# Point mutations in a minibinder for a GIY-YIG nuclease family protein

The target was a bacterial GIY-YIG nuclease family protein.

Target sequence: MNIIFDEHEFSLPTRIAEWEPPKKPGLYVILKADLSSSPIPLKPIYFGQTRNFAERGFLKSHENYKYWVKEAGSEDSIFIAIYIMLGSIEEERKTMEDDLIAKYRPVCN

Starting binder sequence: SREIEQTMTIILILLFIFDGLPKVSPASKRERAEIKRAFDRAAAAGDLRRLQELKQQIAALVKRAKAAQ

Backbone model:
Amino acid sequence: MNIIFDEHEFSLPTRIAEWEPPKKPGLYVILKADLSSSPIPLKPIYFGQTRNFAERGFLKSHENYKYWVKEAGSEDSIFIAIYIMLGSIEEERKTMEDDLIAKYRPVCN
Amino acid sequence: SREIEQTMTIILILLFIFDGLPKVSPASKRERAEIKRAFDRAAAAGDLRRLQELKQQIAALVKRAKAAQ
């Protein structure tokens, strides 16, 4: 069960509190509920990239975490989906991140 | 089928959205529980028509519950 952004297949969206980070590089999208979105009632509010999703201080220590909480309405209303990019270098991930930010213009970027 | 799987996915996401709402009435929580029970039966039966009805039902519940925040 996957969500698609710009023809890329991201993982099943999961609430951030229940998400288990893999030790892998890639892109992530932070989402909130949006019942006007179809077919999946979520909208992106932030795109980011990492060399390792399991890095210490990744999500809850993120400088934008409080803005995600405010936009979604609570910590329990924040969703994450990821796109794993095995073997990627930072330039590749940042290029794709910039493309996604430009296309979706998420409110928290 | 693909359509059944997609409908079930959307229902599960809507249930997750409901569960993230901070101020939900007991009546709304009971309705959520009833929808989940009906979902389990419809999914086991492969009943697409019923799954589509449940999708609309949970979407409406989430909308009402969000408006009550």
């Amino acid at each position: 069960m996957n969500i698609i952004f710009d023809e890329h297949e991201f993982s099943l969206p999961t609430r951030i509190a229940e998400w288990e980070p893999p030790k892998k590089p890639g892109l992530y999208v932070i989402l909130k509920a949006d019942l006007s979105s179809s077919p999946i009632p979520l909208k992106p509010i932030y795109f980011g990239q990492t060399r390792n999703f399991a890095e210490r201080g990744f999500l809850k220590s993120h400088e934008n975490y409080k803005y995600w909480v405010k936009e979604a309405g609570s910590e329990d209303s924040i969703f994450i989906a990821i796109y794993i990019m095995l073997g990627s270098i930072e330039e590749e991930r940042k290029t794709m991140e910039d493309d996604l930010i430009a296309k979706y213009r998420p409110v928290c970027n | 089928s693909r359509e059944i799987e997609q409908t079930m996915t959307i229902i599960l996401i809507l249930l997750f959205i409901f569960d993230g709402l901070p101020k939900v009435s007991p009546a709304s929580k009971r309705e959520r529980a009833e929808i989940k029970r009906a979902f389990d039966r419809a999914a086991a039966a492969g009943d697409l028509r019923r799954l589509q009805e449940l999708k609309q039902q949970i979407a409406a519940l989430v909308k009402r519950a969000k408006a009550a925040q």

All structures and binding effects described here were predicted by computation, and none was measured experimentally.

## I10V

Ile10, in helix 1 of the binder, rested against target Pro39. Under I10V, predicted affinity went up, and the mutant became the running best. Val10 only grazed target Pro39 and Pro41, so added packing was an unlikely explanation. The shorter side chain may have fitted more easily beside this loop.

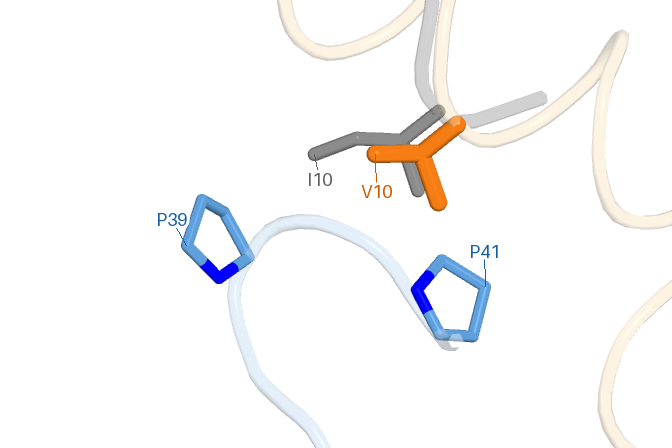
I10V beside target Pro39 and Pro41, with the old side chain in gray, the new one in orange and target residues in blue. Only one of the repeated predictions is pictured each time, with dashes for its possible hydrogen bonds; the discussion ignores those that don't recur across predictions.

## T9A

Thr9, in binder helix 1, lay against target Met1. The predicted verdict on T9A was a loss, and threonine stayed. Ala9 made only glancing contact with target Met1 and Leu12, suggesting that a lone methyl group was too small to maintain the packing.

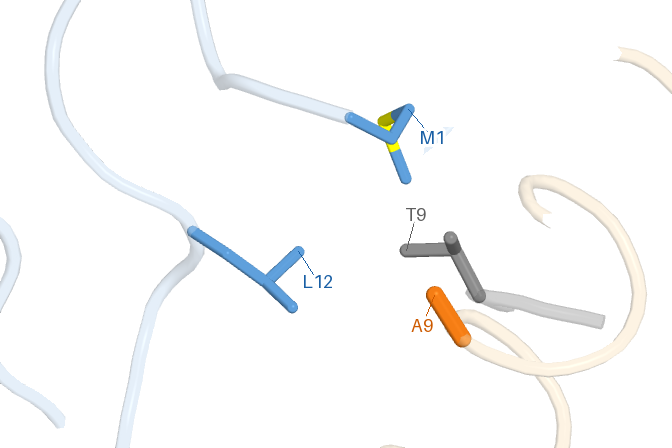
T9A with target Met1 and Leu12.

## E5F

Glu5, early in binder helix 1, had no consistent contact with the target. The E5F change left the binder's predicted affinity essentially unaltered and was not kept. Phe5 reached target Met1, but a hydrophobic contact at the very end of the target chain apparently added little.

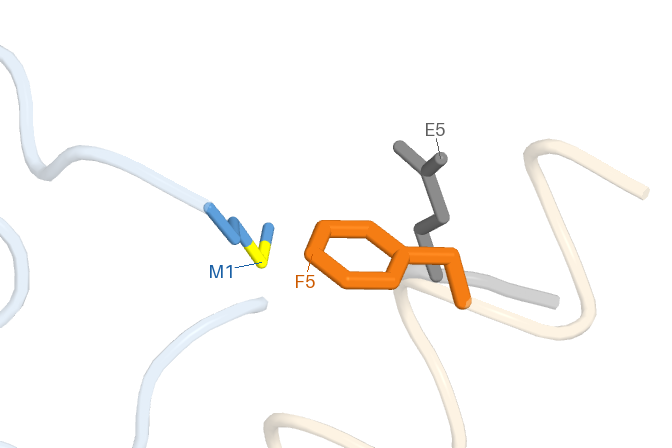
E5F with target Met1.

## D19F

Asp19, in binder helix 1, just brushed target Arg15. Under D19F, predicted affinity fell steeply, and the mutation was discarded. The mutant could not be placed reliably on the target. The faint original contact did not explain so large an effect, although attraction between the carboxylate and the arginine may have contributed.

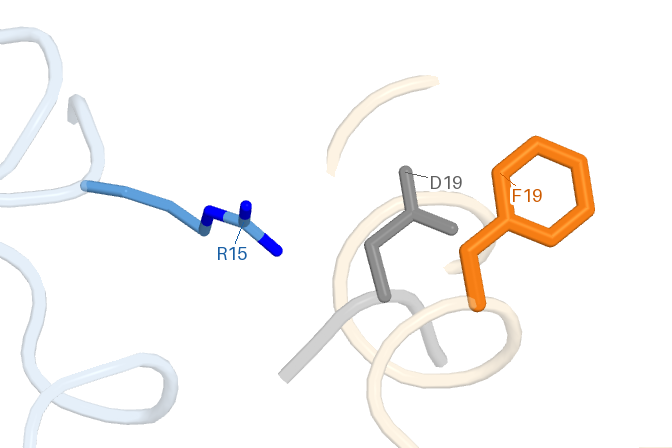
D19F with target Arg15.

## L14Q

Leu14, in binder helix 1, sat against target Pro41. For L14Q, the computed verdict was a large loss, so leucine was retained. No dependable binding arrangement emerged. A polar amide was probably a poor substitute for a hydrocarbon side chain against the nonpolar proline ring.

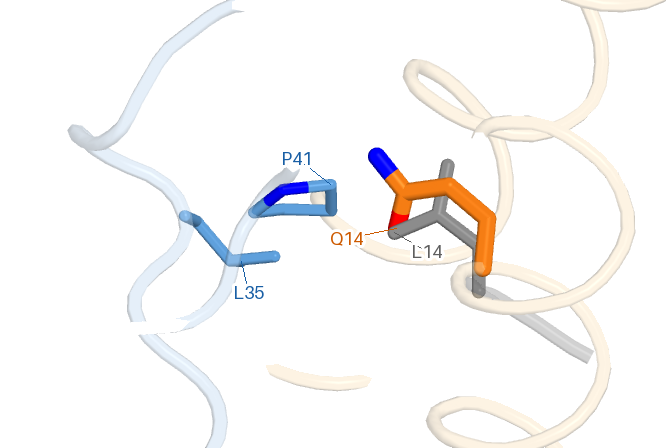
L14Q with target Leu35 and Pro41.

## I17V

Ile17, in binder helix 1, contacted Ala33, Leu42 and Phe79 on the target's strands. The I17V change decreased the binder's predicted affinity and was dropped.

Val17 only skimmed target Ala33 and Leu35, and the binder shifted. Its Ile13 gained contact with target Phe79, and its Phe16 with target Asp76 and Ser77. However, binder Thr9 left target Met1, and binder Gly20 lost its backbone hydrogen bonds to target Ser74 and Ser77. One carbon smaller than isoleucine, valine probably underfilled the hydrophobic patch.

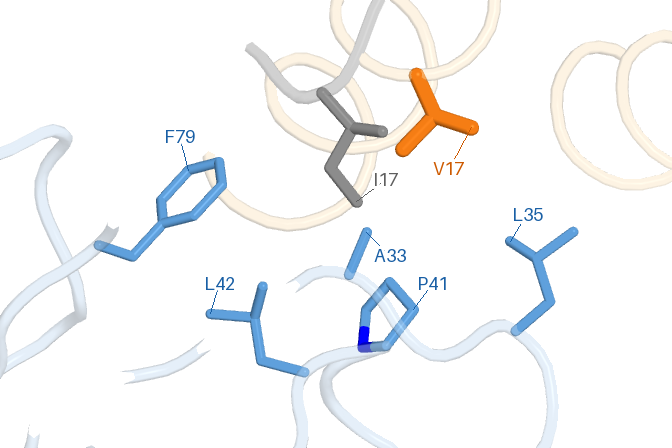
I17V with target Ala33, Leu35, Pro41, Leu42 and Phe79.

## K63R

Lys63, in binder helix 3, leaned on target Leu35. Under K63R, predicted affinity held steady, and lysine stayed. Arg63 touched the same leucine, presumably because both side chains offered a similar stretch of methylene groups.

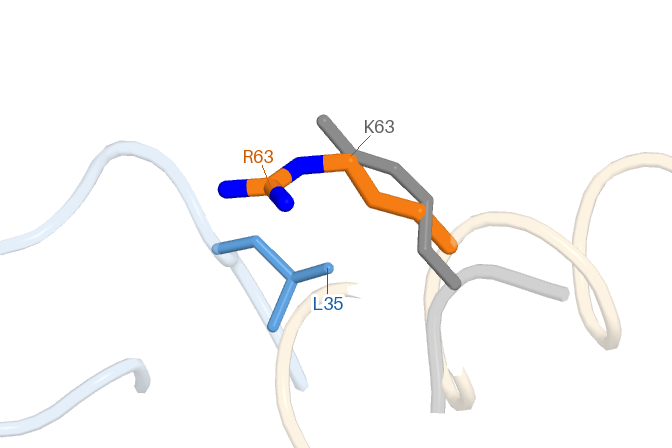
K63R with target Leu35.

## I17L

I17L replaced binder Ile17, which met target Ala33, Leu42 and Phe79, with its isomer. The predicted verdict was a heavy loss, and the running best kept isoleucine.

Leu17 lay against target Ala33 and Leu35 in a displaced complex. Binder Arg2 gained a backbone hydrogen bond with target Met1 and a salt bridge with target Glu9, and binder Val10 reached target Ile40. As with valine, binder Thr9 lost target Met1 and binder Gly20 lost both hydrogen bonds. Since side-chain volume was unchanged, the different branching probably prevented a good fit near target Leu42 and Phe79.

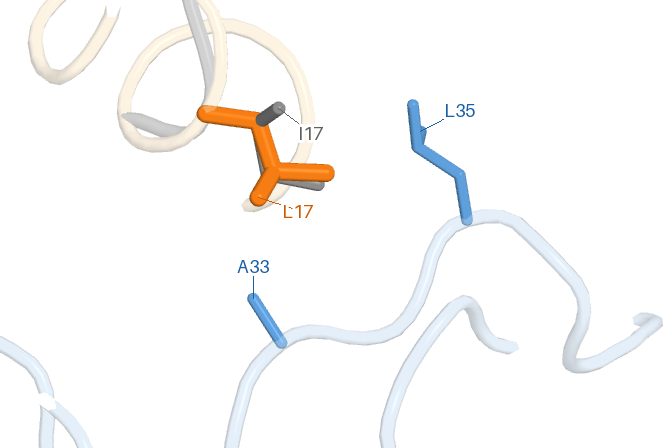
I17L with target Ala33 and Leu35, the old binder superimposed on the new pose.

## G20R

Gly20, in binder helix 1, hydrogen-bonded through its backbone to target Ser74 and Ser77. The G20R change made little difference to the binder's expected affinity and was not adopted.

Arg20 formed a hydrogen bond to target Ser74. Binder Thr9 traded target Met1 for Leu12 and Pro13, and binder Val10 gained target Ile40, while binder Ile17 and Lys63 lost target Phe79 and Leu35, respectively. These gains and losses may have cancelled.

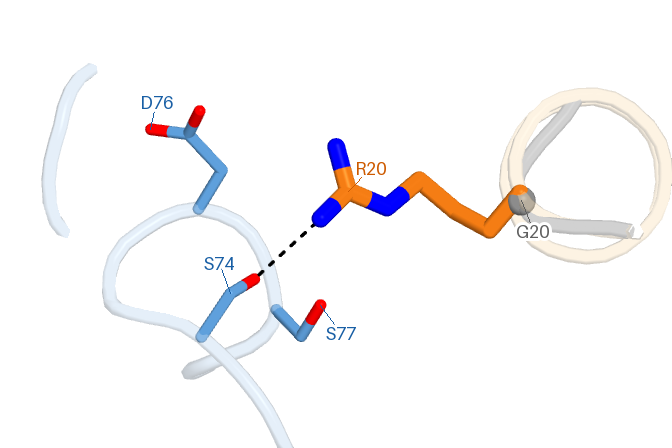
G20R with target Ser74, Asp76 and Ser77, the old binder superimposed on the new pose.

## L14E

Binder Leu14 covered target Pro41 in the running best. Under L14E, predicted affinity dropped sharply, and the mutant was set aside. As with glutamine, no convincing complex was obtained. Both a neutral and a charged polar residue had now fared badly, pointing to lost hydrophobic packing as the shared cause.

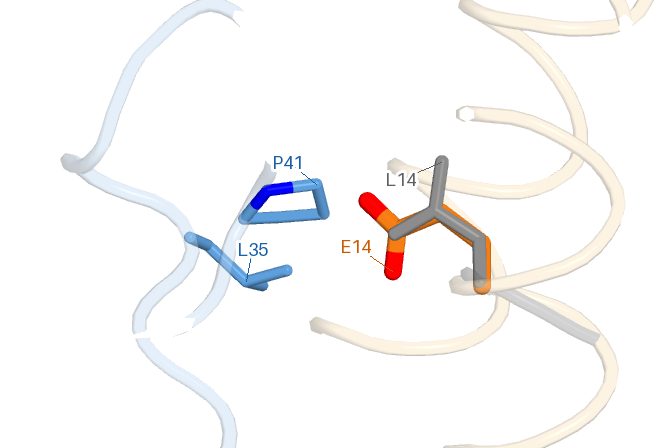
L14E with target Leu35 and Pro41, the mutant superimposed on the earlier design's pose.

## D19G

D19G removed the side chain of binder Asp19, which lightly touched target Arg15. The computed verdict was a large loss, and aspartate remained. The binder's position on the target became uncertain. Glycine could have destabilized the helix, but the similar result with phenylalanine suggested that aspartate itself supplied something, perhaps its charge.

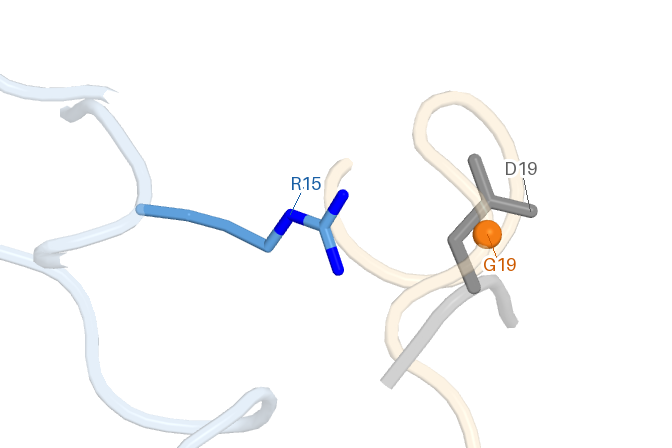
D19G with target Arg15, the mutant superimposed on the earlier design's pose.

## F16Q

Phe16, in binder helix 1, pressed against target Arg15 and Phe79. The F16Q change greatly increased the binder's predicted affinity and joined I10V in the running best.

Gln16 preserved both contacts and added hydrogen bonds to the backbone of target Pro13 and Arg15, while its own backbone also bonded to that arginine. Binder Thr9 gained target Leu12 and binder Ile13 gained target Pro13, although binder Gly20 lost its bond to target Ser74. Glutamine probably suited this loop because its methylene groups could still pack while its amide paired with backbone groups that a phenyl ring could not satisfy.

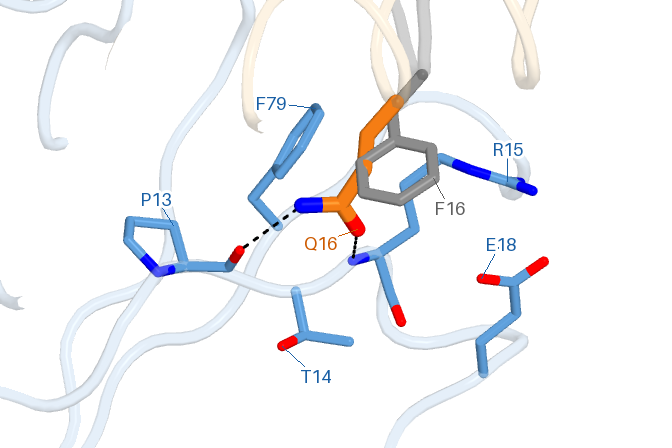
F16Q with target Pro13, Thr14, Arg15, Glu18 and Phe79.

## Q6K

Gln6, in binder helix 1, contacted target Pro39. Under Q6K, modelled affinity stayed about level, and the mutation was not carried forward.

Lys6 lay against target Met1 instead. Binder Gln16 and Gly20 gained hydrogen bonds to target Thr14 and Ser74, respectively, and binder Ile17 reached target Leu42. Target Pro13, however, lost its packing with binder Ile13 and its bond with binder Gln16. The exchange appeared roughly even.

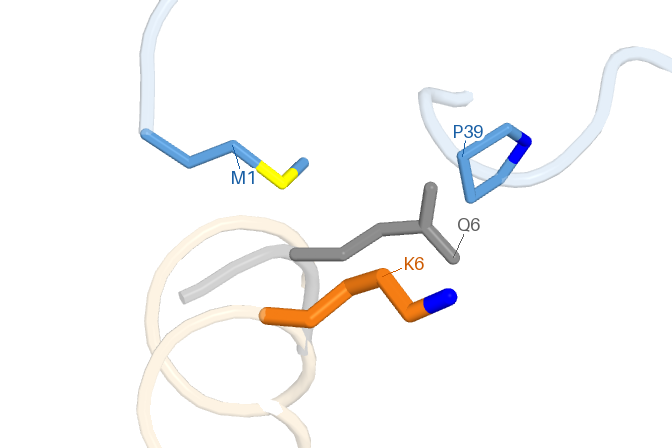
Q6K with target Met1 and Pro39.

## K63E

K63E reversed the charge of binder Lys63, which by now only grazed target Leu35. The predicted verdict was neutral, leaving the running best unchanged. Glu63 settled against the same leucine. With lysine, arginine and glutamate faring alike, charge seemed unimportant at this helix 3 position.

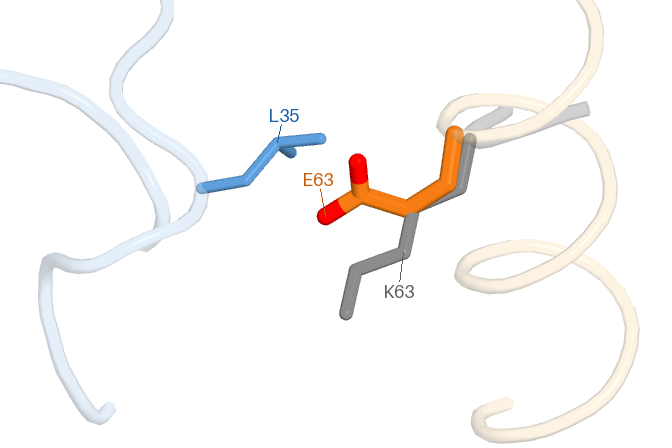
K63E with target Leu35.

## I17W

In the running best, binder Ile17 touched target Ala33, Pro41 and Phe79. The I17W change did not appreciably alter the binder's predicted affinity, and isoleucine was kept.

Trp17 spread across target Ala33, Asp34, Leu35 and Phe79 and hydrogen-bonded to target Ser77. Binder Val10 gained target Ile40, and binder Ile13 traded target Pro41 for Phe79. Binder Gln16 lost the bond from its backbone to target Arg15, and binder Val62 left target Leu35. Unlike valine and leucine, tryptophan still reached target Phe79, which may explain why its bulk was tolerated.

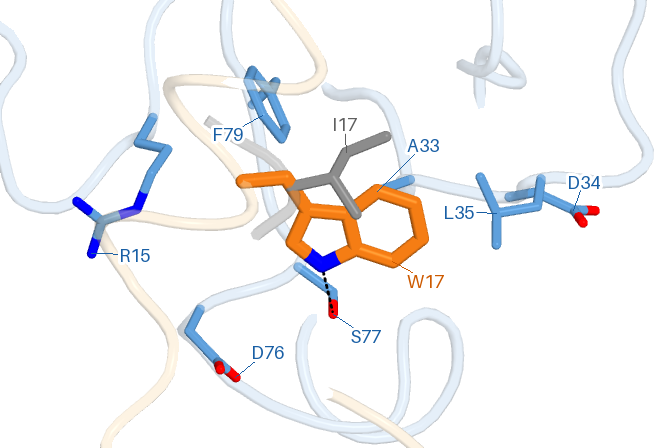
I17W with target Arg15, Ala33, Asp34, Leu35, Asp76, Ser77 and Phe79.

## L12I

The binder's Leu12, in helix 1, rested on target Met1. Under L12I, predicted affinity scarcely moved, and leucine stayed. Ile12 just brushed the target's own Leu12, which binder Thr9 no longer contacted, while binder Ile17 gained target Leu42. Branching seemed to matter little at this apparently peripheral position.

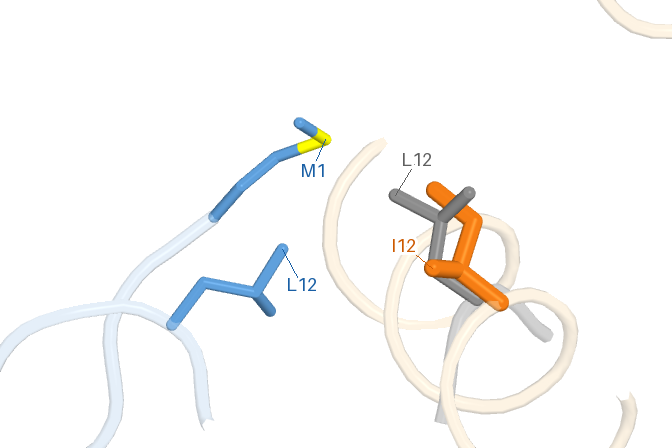
L12I with target Met1 and Leu12.

## V10R

Binder Val10, introduced earlier in helix 1, now sat against target Pro41. The predicted verdict on V10R was a gain, and arginine replaced valine in the running best.

Arg10 kept that contact and hydrogen-bonded to the backbone of target Leu35, Ser37 and Pro39. Binder Glu5 and Gln6 gained target Met1, and binder Thr9 traded target Leu12 for Ile40, while binder Ile13 and Gln16 lost their links to target Pro13. Arginine's flexible stem probably fitted along the loop, letting its guanidinium group reach carbonyl oxygens to which neither isoleucine nor valine could bond.

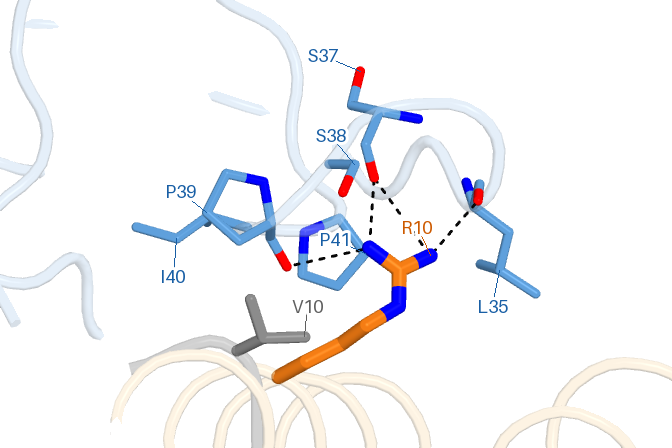
V10R with target Leu35, Ser37, Ser38, Pro39, Ile40 and Pro41.

## The final design: I10R+F16Q

The best design overall carried I10R+F16Q, with position 10 reached by way of valine. It was predicted to bind far better than the starting design, and its interface was modelled with confidence.

Final binder sequence: SREIEQTMTRILILLQIFDGLPKVSPASKRERAEIKRAFDRAAAAGDLRRLQELKQQIAALVKRAKAAQ

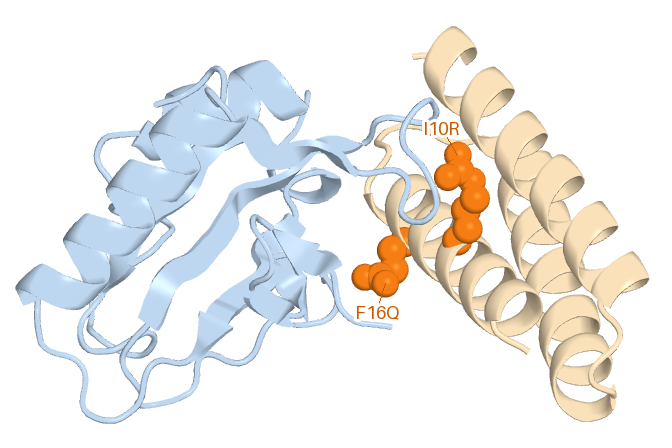
The final complex, with the target in pale blue, the binder in pale orange and the side chains of I10R+F16Q as orange spheres.

## What the predictions favored

Binder helix 1 carried most of the interface. At its hydrophobic center, Ile13, Leu14 and Ile17 together covered target Ala33, Leu35, Pro41, Leu42 and Phe79. The predictions favored leucine at binder position 14 and, at 17, a side chain able to reach target Phe79, either isoleucine or tryptophan.

Around that center, they favored long polar side chains that both packed and hydrogen-bonded to the target's loop backbones: arginine at binder position 10 and glutamine at 16. Binder positions 5, 6, 12, 20 and 63 tolerated the substitutions tried, without clear benefit.

The binder changes to avoid, according to the predictions, were polar residues at 14, valine or leucine at 17, alanine at 9, and replacement of Asp19, despite its slight contact with the target.